# Tuning a minibinder against a Roseivirga Imm52 family immunity protein

The target is an Imm52 family immunity protein from Roseivirga: MDKQVGSVSAIWMSDQKTTISECSKKVLSFLELLKQHNPDLFGRWYEKGRSKKDALKKEVKLDEMYFYGNLSKNWDKKFDDLGARISYWNGHEDESESASIGFTIGAYGIKSFNKNSCVVSLPKGSDFYRSKENQDALISLFDNYWSPNRLLVDGEEV

The starting minibinder: MSEEDEKLLEELKNLLKEAVKTGHIERALLIKARSIIEEIKSEEVKKKAENLLINAIANEKFYDD

This is the structural model for those sequences.
Amino acid sequence: MDKQVGSVSAIWMSDQKTTISECSKKVLSFLELLKQHNPDLFGRWYEKGRSKKDALKKEVKLDEMYFYGNLSKNWDKKFDDLGARISYWNGHEDESESASIGFTIGAYGIKSFNKNSCVVSLPKGSDFYRSKENQDALISLFDNYWSPNRLLVDGEEV
Amino acid sequence: MSEEDEKLLEELKNLLKEAVKTGHIERALLIKARSIIEEIKSEEVKKKAENLLINAIANEKFYDD
């Protein structure tokens, strides 16, 4: 019996400071690739917050200046080398269609808490990601784009 | 596995239990979790601890209701 994939995570370290502008471009480009991979699931995003009702008022624009603003707002106010943590939800309340994505980006340094990450949480019971071909395509997208130090599928290293 | 590393791993598990109750990982909790992981000496145990944190992040939900 083929196991569903519930999450894919890329973790990487940077030893050089990355600007908010560079981070903005990387987020935009990744979300555009993710949309091409599965437009129904990853075509629209909303800023994750305390409630789904509030999130639906904050639709993400696939635009570099939008991400610049979003990252600037969430950039660590005390420690520049921690970057920003932002999270988005695809707006589907049904568990079979609900997906979210989280970024920690702009962190730098060799300490463990300075790690960057991109984590996608996939719908529960999605037939699309029961397919090995679709799983591998998503995993390859994460691996090729982020060139991560560690790549996790359902929390297990691949 | 050293006694120190085992204690740190258990401390992390307890910390993440509280995150599971709320379904949300606050910045303060995330910073504390990463600090615990950095203190772990064994690379194998440290990777296991990092995986636990990433799993908690992947399962993060809206807090409301």

All structures and binding outcomes here come from computation, and none has been measured.

## Helix 2, helix 3 and the tail

Does E38R improve binding, or is it a liability? Neither: the prediction is neutral, so the starting design remains the template, the best design so far. Binder Glu38, on helix 2, rests against target Lys111 and Phe113. Arginine keeps only the Phe113 contact, suggesting that a negative charge is not essential here in this design.

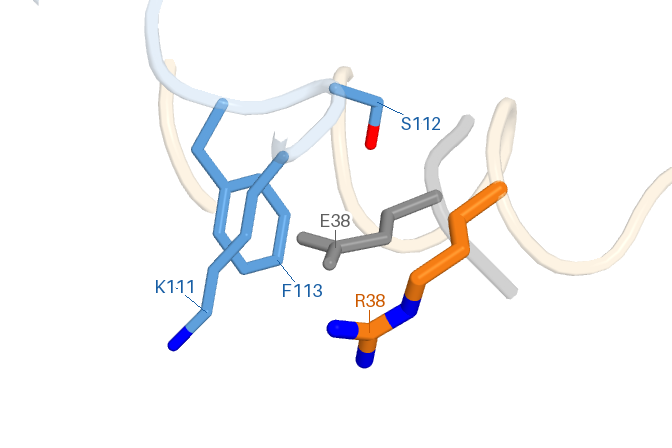
E38R near target Lys111, Ser112 and Phe113, with the old side chain gray, the new one orange and target residues blue. The close-ups each come from a single predicted structure, whose polar contacts are dashed; the description keeps to bonds found in a majority of the models.

Is N55D/I57V/E60D/F62I better, worse or the same as the template? Worse, by prediction, and it is dropped. In the template, Phe62 nestles between target Trp89 and the stretch around Lys48, Glu60 pairs with target Arg85, and Asn55 hydrogen-bonds to target Gly155. The variant cannot be placed reliably; losing the aromatic ring and shortening the acid are plausible causes.

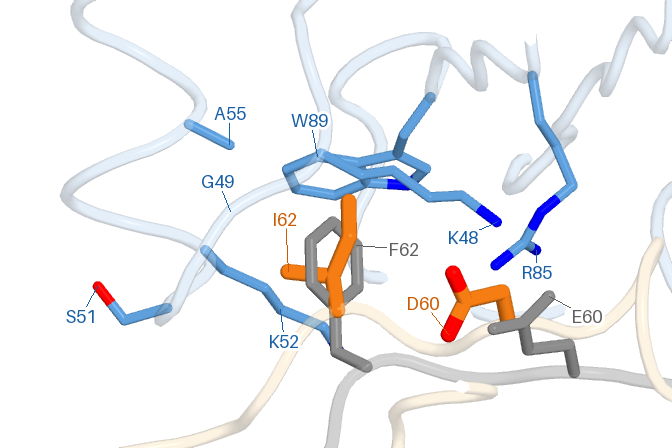
F62I and E60D near target Lys48, Arg85 and Trp89.

Does E38R/E50I/N51Q/K61R make the association less stable? Yes, it is predicted to, so the template stands. Binder Glu50 forms salt bridges with target Lys115 and Arg150, and binder Asn51 hydrogen-bonds to that same arginine. Isoleucine cannot make salt bridges, but with several mutations and an uncertain docking, it is only a suspect.

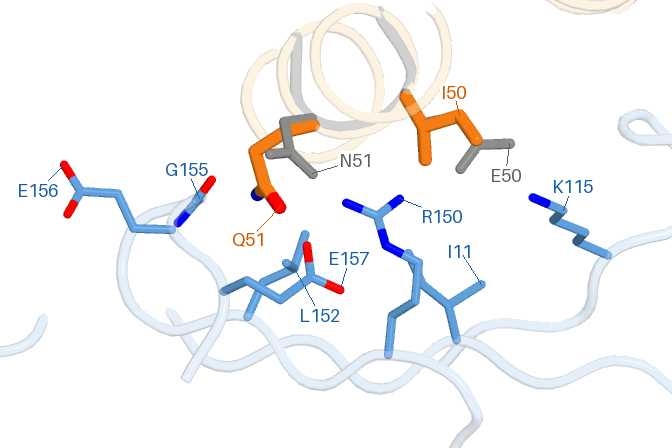
N51Q and E50I laid onto the template's pose, near target Lys115, Arg150 and Leu152.

Say we engineer I54T into the binder: gain, loss or no real change? A predicted loss, and it is discarded. Ile54, on helix 3, lies against target Ile11 and Leu152, both hydrophobic strand residues. The variant finds no dependable pose, and the smaller, more polar threonine probably covers this greasy patch poorly.

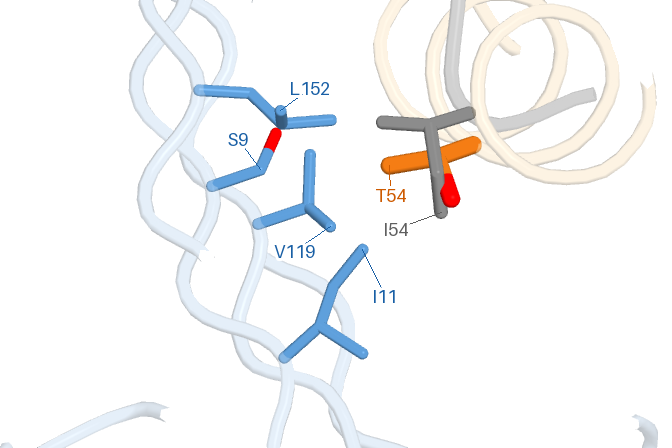
I54T facing target Ile11, Val119 and Leu152.

How would N51T/N55Q change engagement with the target? It strengthens predicted engagement and becomes the template. Binder Thr51 retains asparagine's contacts with target Arg150 and Leu152 and also reaches Gly155, while binder Gln55 gives up the hydrogen bond to that glycine's backbone. Elsewhere, binder Glu38 gains hydrogen bonds to target Ser112. The binder may sit a little differently, but neither mutation can be credited alone.

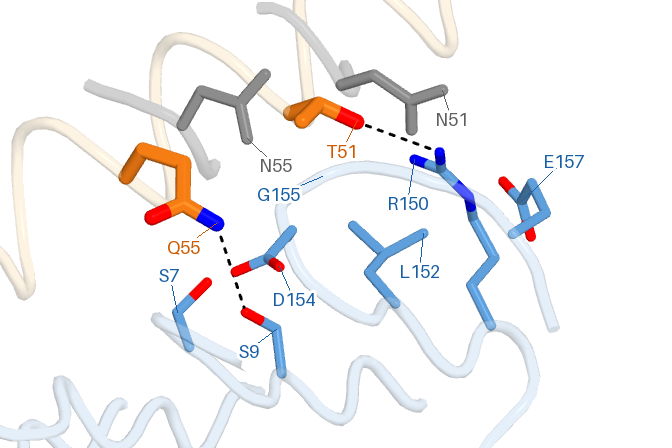
N51T and N55Q near target Arg150, Leu152 and Gly155.

Does A49S/I54E help, or is it a liability? It is a severe liability in the model and is left behind. Binder Ala49 has no lasting contact, whereas Ile54 now touches target Ile11 and Val119. No trustworthy pose emerges, and the cost of burying a charge against hydrophobic residues seems the likelier problem.

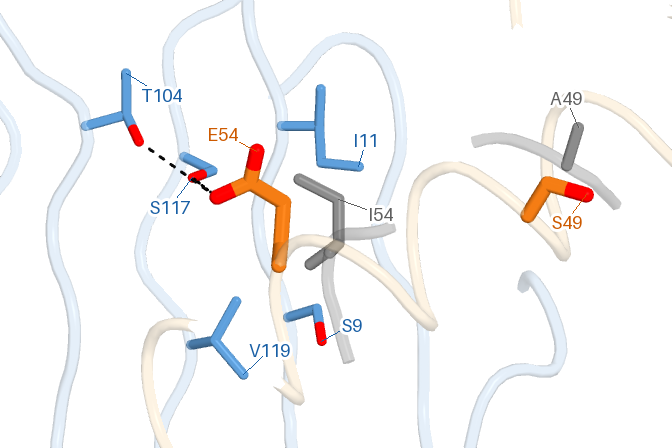
I54E and A49S, with target Ile11, Ser117 and Val119.

Is R34A/E38Y/Y63F/D65E better, worse or the same? Predicted binding is worse, so the template holds. Binder Ala34 still touches target Phe113 but lacks arginine's hydrogen bond to its backbone, and Tyr38 loses glutamate's bonds to target Ser112. In the binder's tail, Phe63 loses tyrosine's faint contacts, while Glu65 gains a salt bridge to target Lys52 that apparently does not compensate.

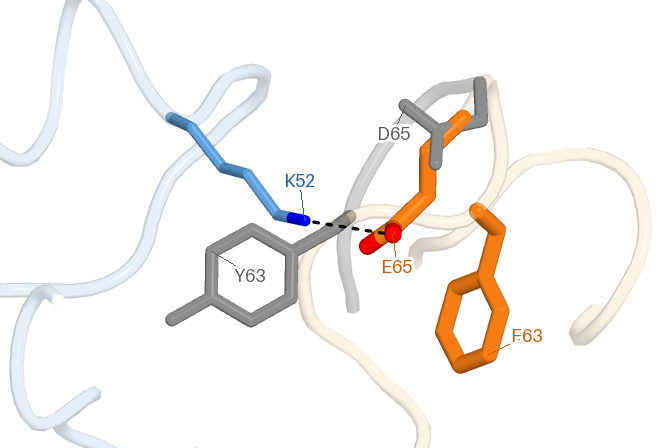
Y63F and D65E near target Lys52, with the old binder laid onto the new pose.

Does A58T destabilize the association? Yes, in the prediction, so alanine stays. Binder Ala58 sits against target Val119, where a branched side chain may not fit, though the variant's placement is too uncertain to confirm crowding.

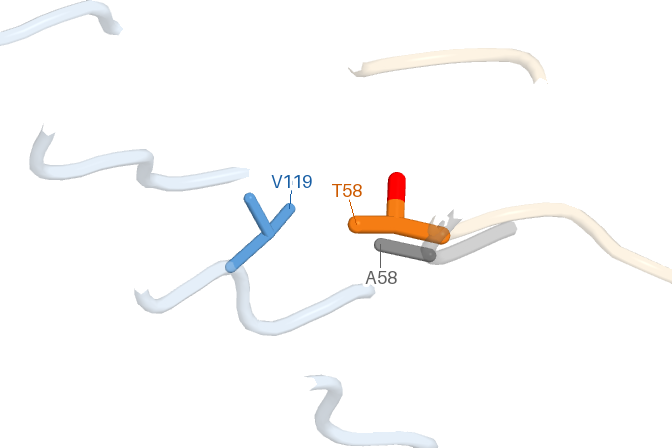
A58T beside target Val119.

## Along helix 2

Say we introduce R34L: gain, loss or no real change? A large predicted gain, giving a new template. Binder Leu34 keeps the contact with target Phe113 without arginine's hydrogen bond, so a hydrophobic partner seems to suit that ring better than a flexible, charged one. On helix 3, Ile54 regains target Leu152 and Gln55 bonds to the backbone of target Gly155.

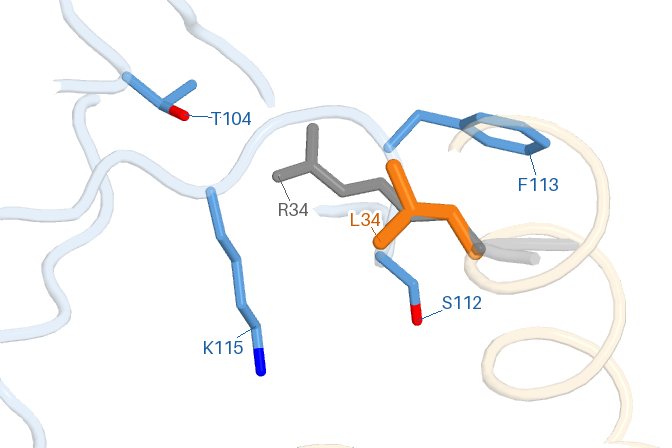
R34L near target Ser112, Phe113 and Lys115.

How would R27E/L30Y/E38S/I57K change engagement? It weakens modelled engagement and is not kept. Binder Arg27 pairs with target Asp76; Glu27 instead brings like charges together, although it finds target Arg85. Binder Tyr30 also leans on that arginine, but Ser38 loses the bonds to target Ser112, and Lys57 leaves target Val119. Any of these losses could contribute.

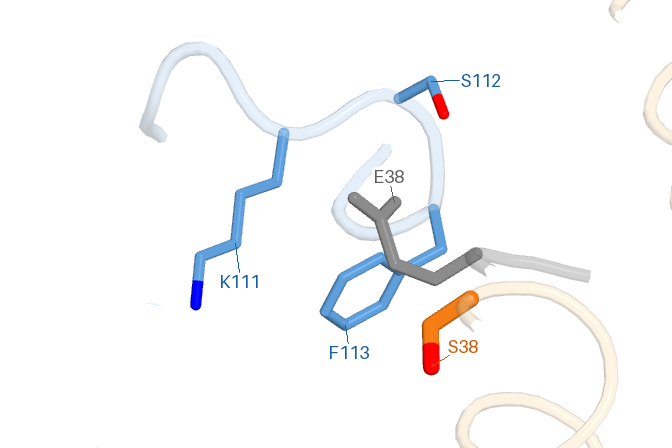
E38S beside target Lys111, Ser112 and Phe113.

Does A33V improve binding, or is it a liability? It improves predicted binding and joins the template. Neither alanine nor valine at this helix 2 position touches the target consistently, so the contacts do not explain the gain.

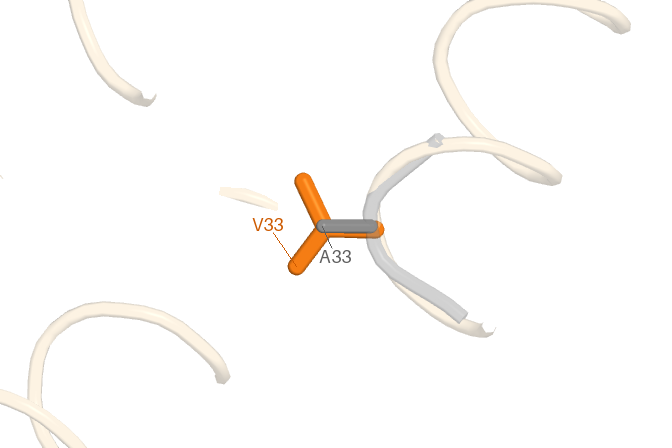
A33V, with no target residue close enough to draw.

## Helix 3 and the target's strands

Is E38Y/T51L/Q55H/A58Q better, worse or the same as the template? Far worse, as computed, and this step is abandoned. The replaced binder residues hydrogen-bond to target Ser112, Arg150, Gly155 and Ser121, respectively. The variant has no reliable pose, but it may disrupt those bonds, and glutamine may be too bulky at position 58.

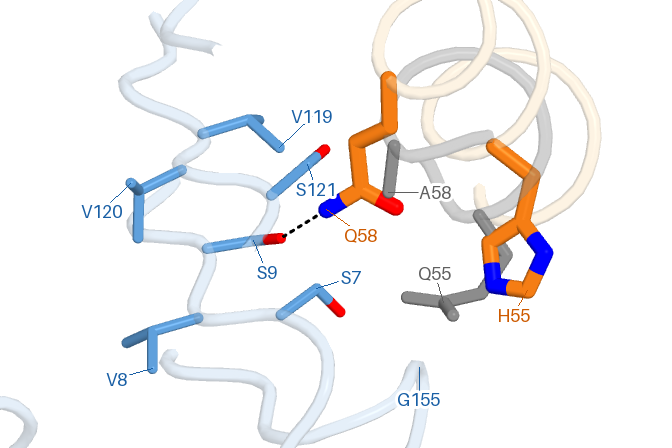
A58Q and Q55H near target Val119, Ser121 and Gly155.

Does I54S/Q55E/E60A/D64E make the association less stable? Yes, predicted stability falls, and the template is unchanged. Binder Ile54 covers target Ile11, Val119 and Leu152, a patch that serine only grazes. Binder Glu55 loses the bond to target Gly155, and Ala60 the salt bridge to target Arg85. The binder shifts, and fresh contacts, including Glu64's with target Arg50, seem insufficient.

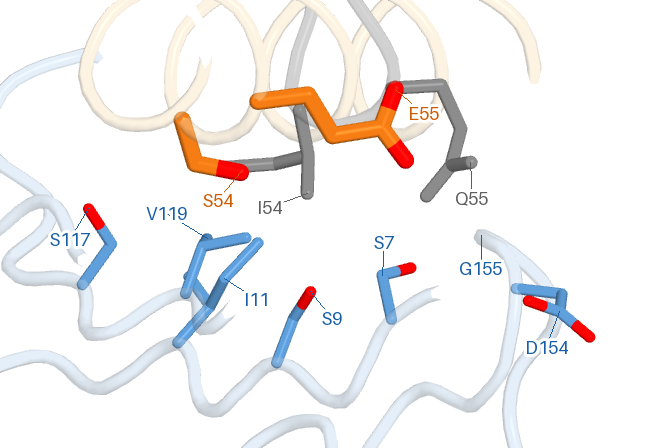
I54S and Q55E near target Ile11, Val119 and Gly155.

Say we make I54V alone: gain, loss or no real change? A large predicted loss, so isoleucine stays. Valine still touches target Ile11 and Leu152 but misses Val119. Binder Ile57 also loses target Val119, and Gln55 its bond to target Gly155. Being hydrophobic is apparently not enough; isoleucine's extra carbon may help seat the helix.

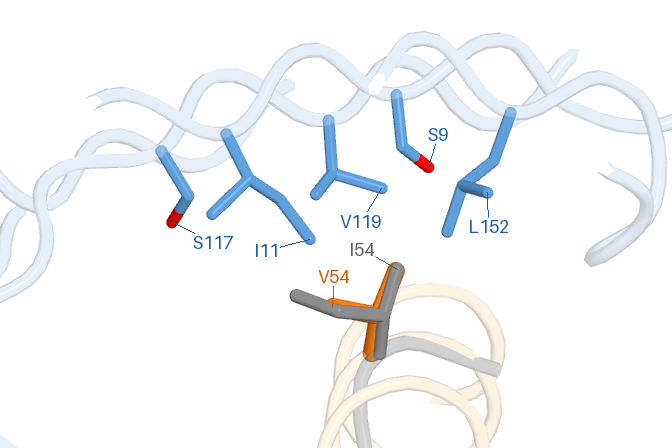
I54V facing target Ile11, Val119 and Leu152.

## Helix 2 and its neighbors

How would H24Q change engagement? It weakens computed engagement and is set aside. Neither side chain at this binder loop position makes a persistent target contact, leaving the loss unexplained.

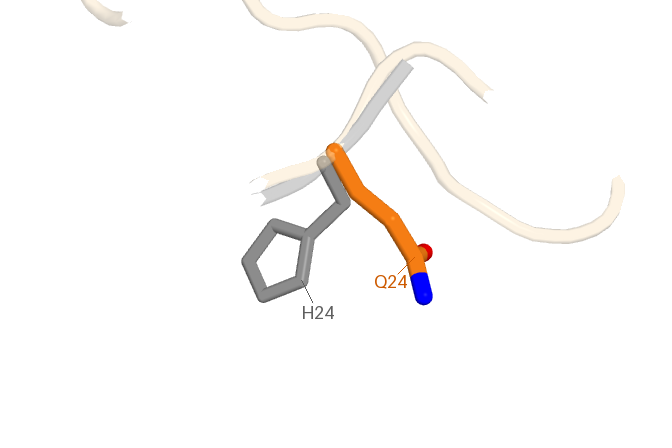
H24Q, with no target residue near enough to show.

Does R27G/I54V help, or is it a liability? It is a major predicted liability and is dropped. Binder Gly27 trades the salt bridge with target Asp76 for a backbone hydrogen bond. The pose shifts, and Val54 now reaches target Val119 but not Leu152, again covering only part of the patch. Since I54V is already very costly alone, glycine's share is unclear.

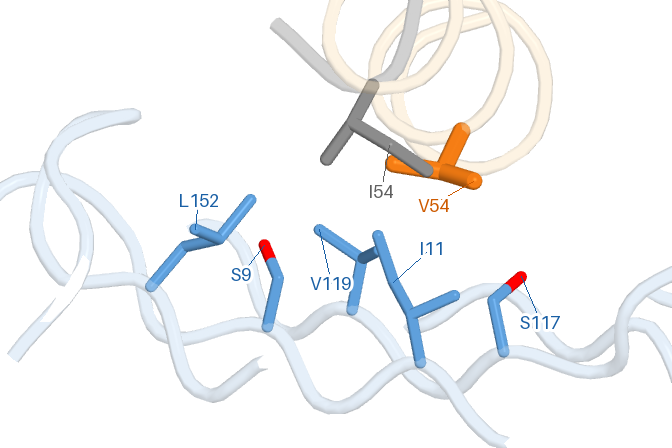
I54V among target Ile11, Ser117, Val119 and Leu152.

Is L30F/I40L/K41E/N59K better, worse or the same? Better, by prediction, and it becomes the template. Binder Phe30 presses against target Arg85, which leucine only brushed, and aromatic rings often pair well with arginine. Binder Ile31 gains target Phe79 and Leu82, though Gln55 loses its hydrogen bond. The other mutated residues make no steady target contact, so Phe30 is a plausible contributor, but this step does not isolate it.

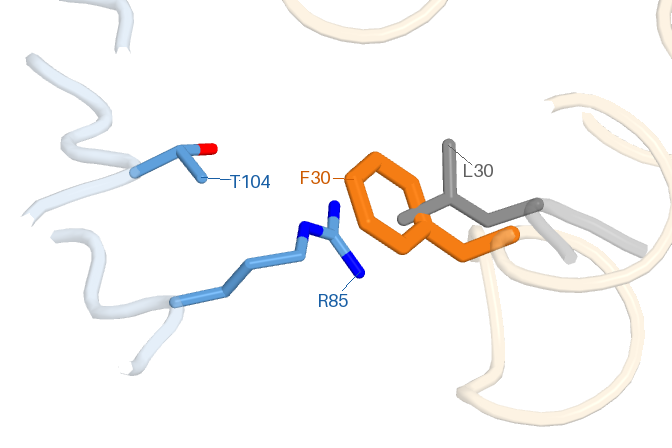
L30F near target Arg85 and Thr104.

## The whole interface

The best design carries L30F/A33V/R34L/I40L/K41E/N51T/N55Q/N59K and is predicted to bind far better than the start, with a confidently modelled interface.

Its sequence: MSEEDEKLLEELKNLLKEAVKTGHIERALFIKVLSIIEELESEEVKKKAETLLIQAIAKEKFYDD

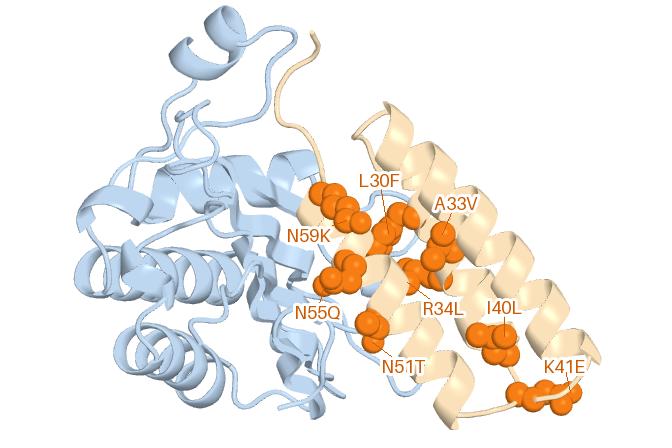
The final complex, with the target pale blue, the binder pale orange and side chains that differ from the start as orange spheres.

The predictions favor well-fitted hydrophobic side chains at two sites: isoleucine at binder position 54, over the target patch around Ile11 and Val119, and leucine at 34, against target Phe113. They also favor a small alanine at 58 and, for reasons the contacts do not reveal, Val33 and His24 in the binder. Each of these preferences rests on a single mutation.

Combined mutations give more tentative support to binder Phe30 against target Arg85, Thr51 beside target Arg150 and Phe62 against target Trp89. The same goes for complementary charges: binder Arg27 with target Asp76, Glu50 with target Lys115 and Arg150, and Glu60 with target Lys48 and Arg85. Binder Glu38 hydrogen-bonds to target Ser112, although arginine is tolerated before those bonds form.

The predictions argue against shrinking position 54 or making it polar, enlarging position 58, and removing the acids, base and tail aromatic ring that match the surrounding target surface.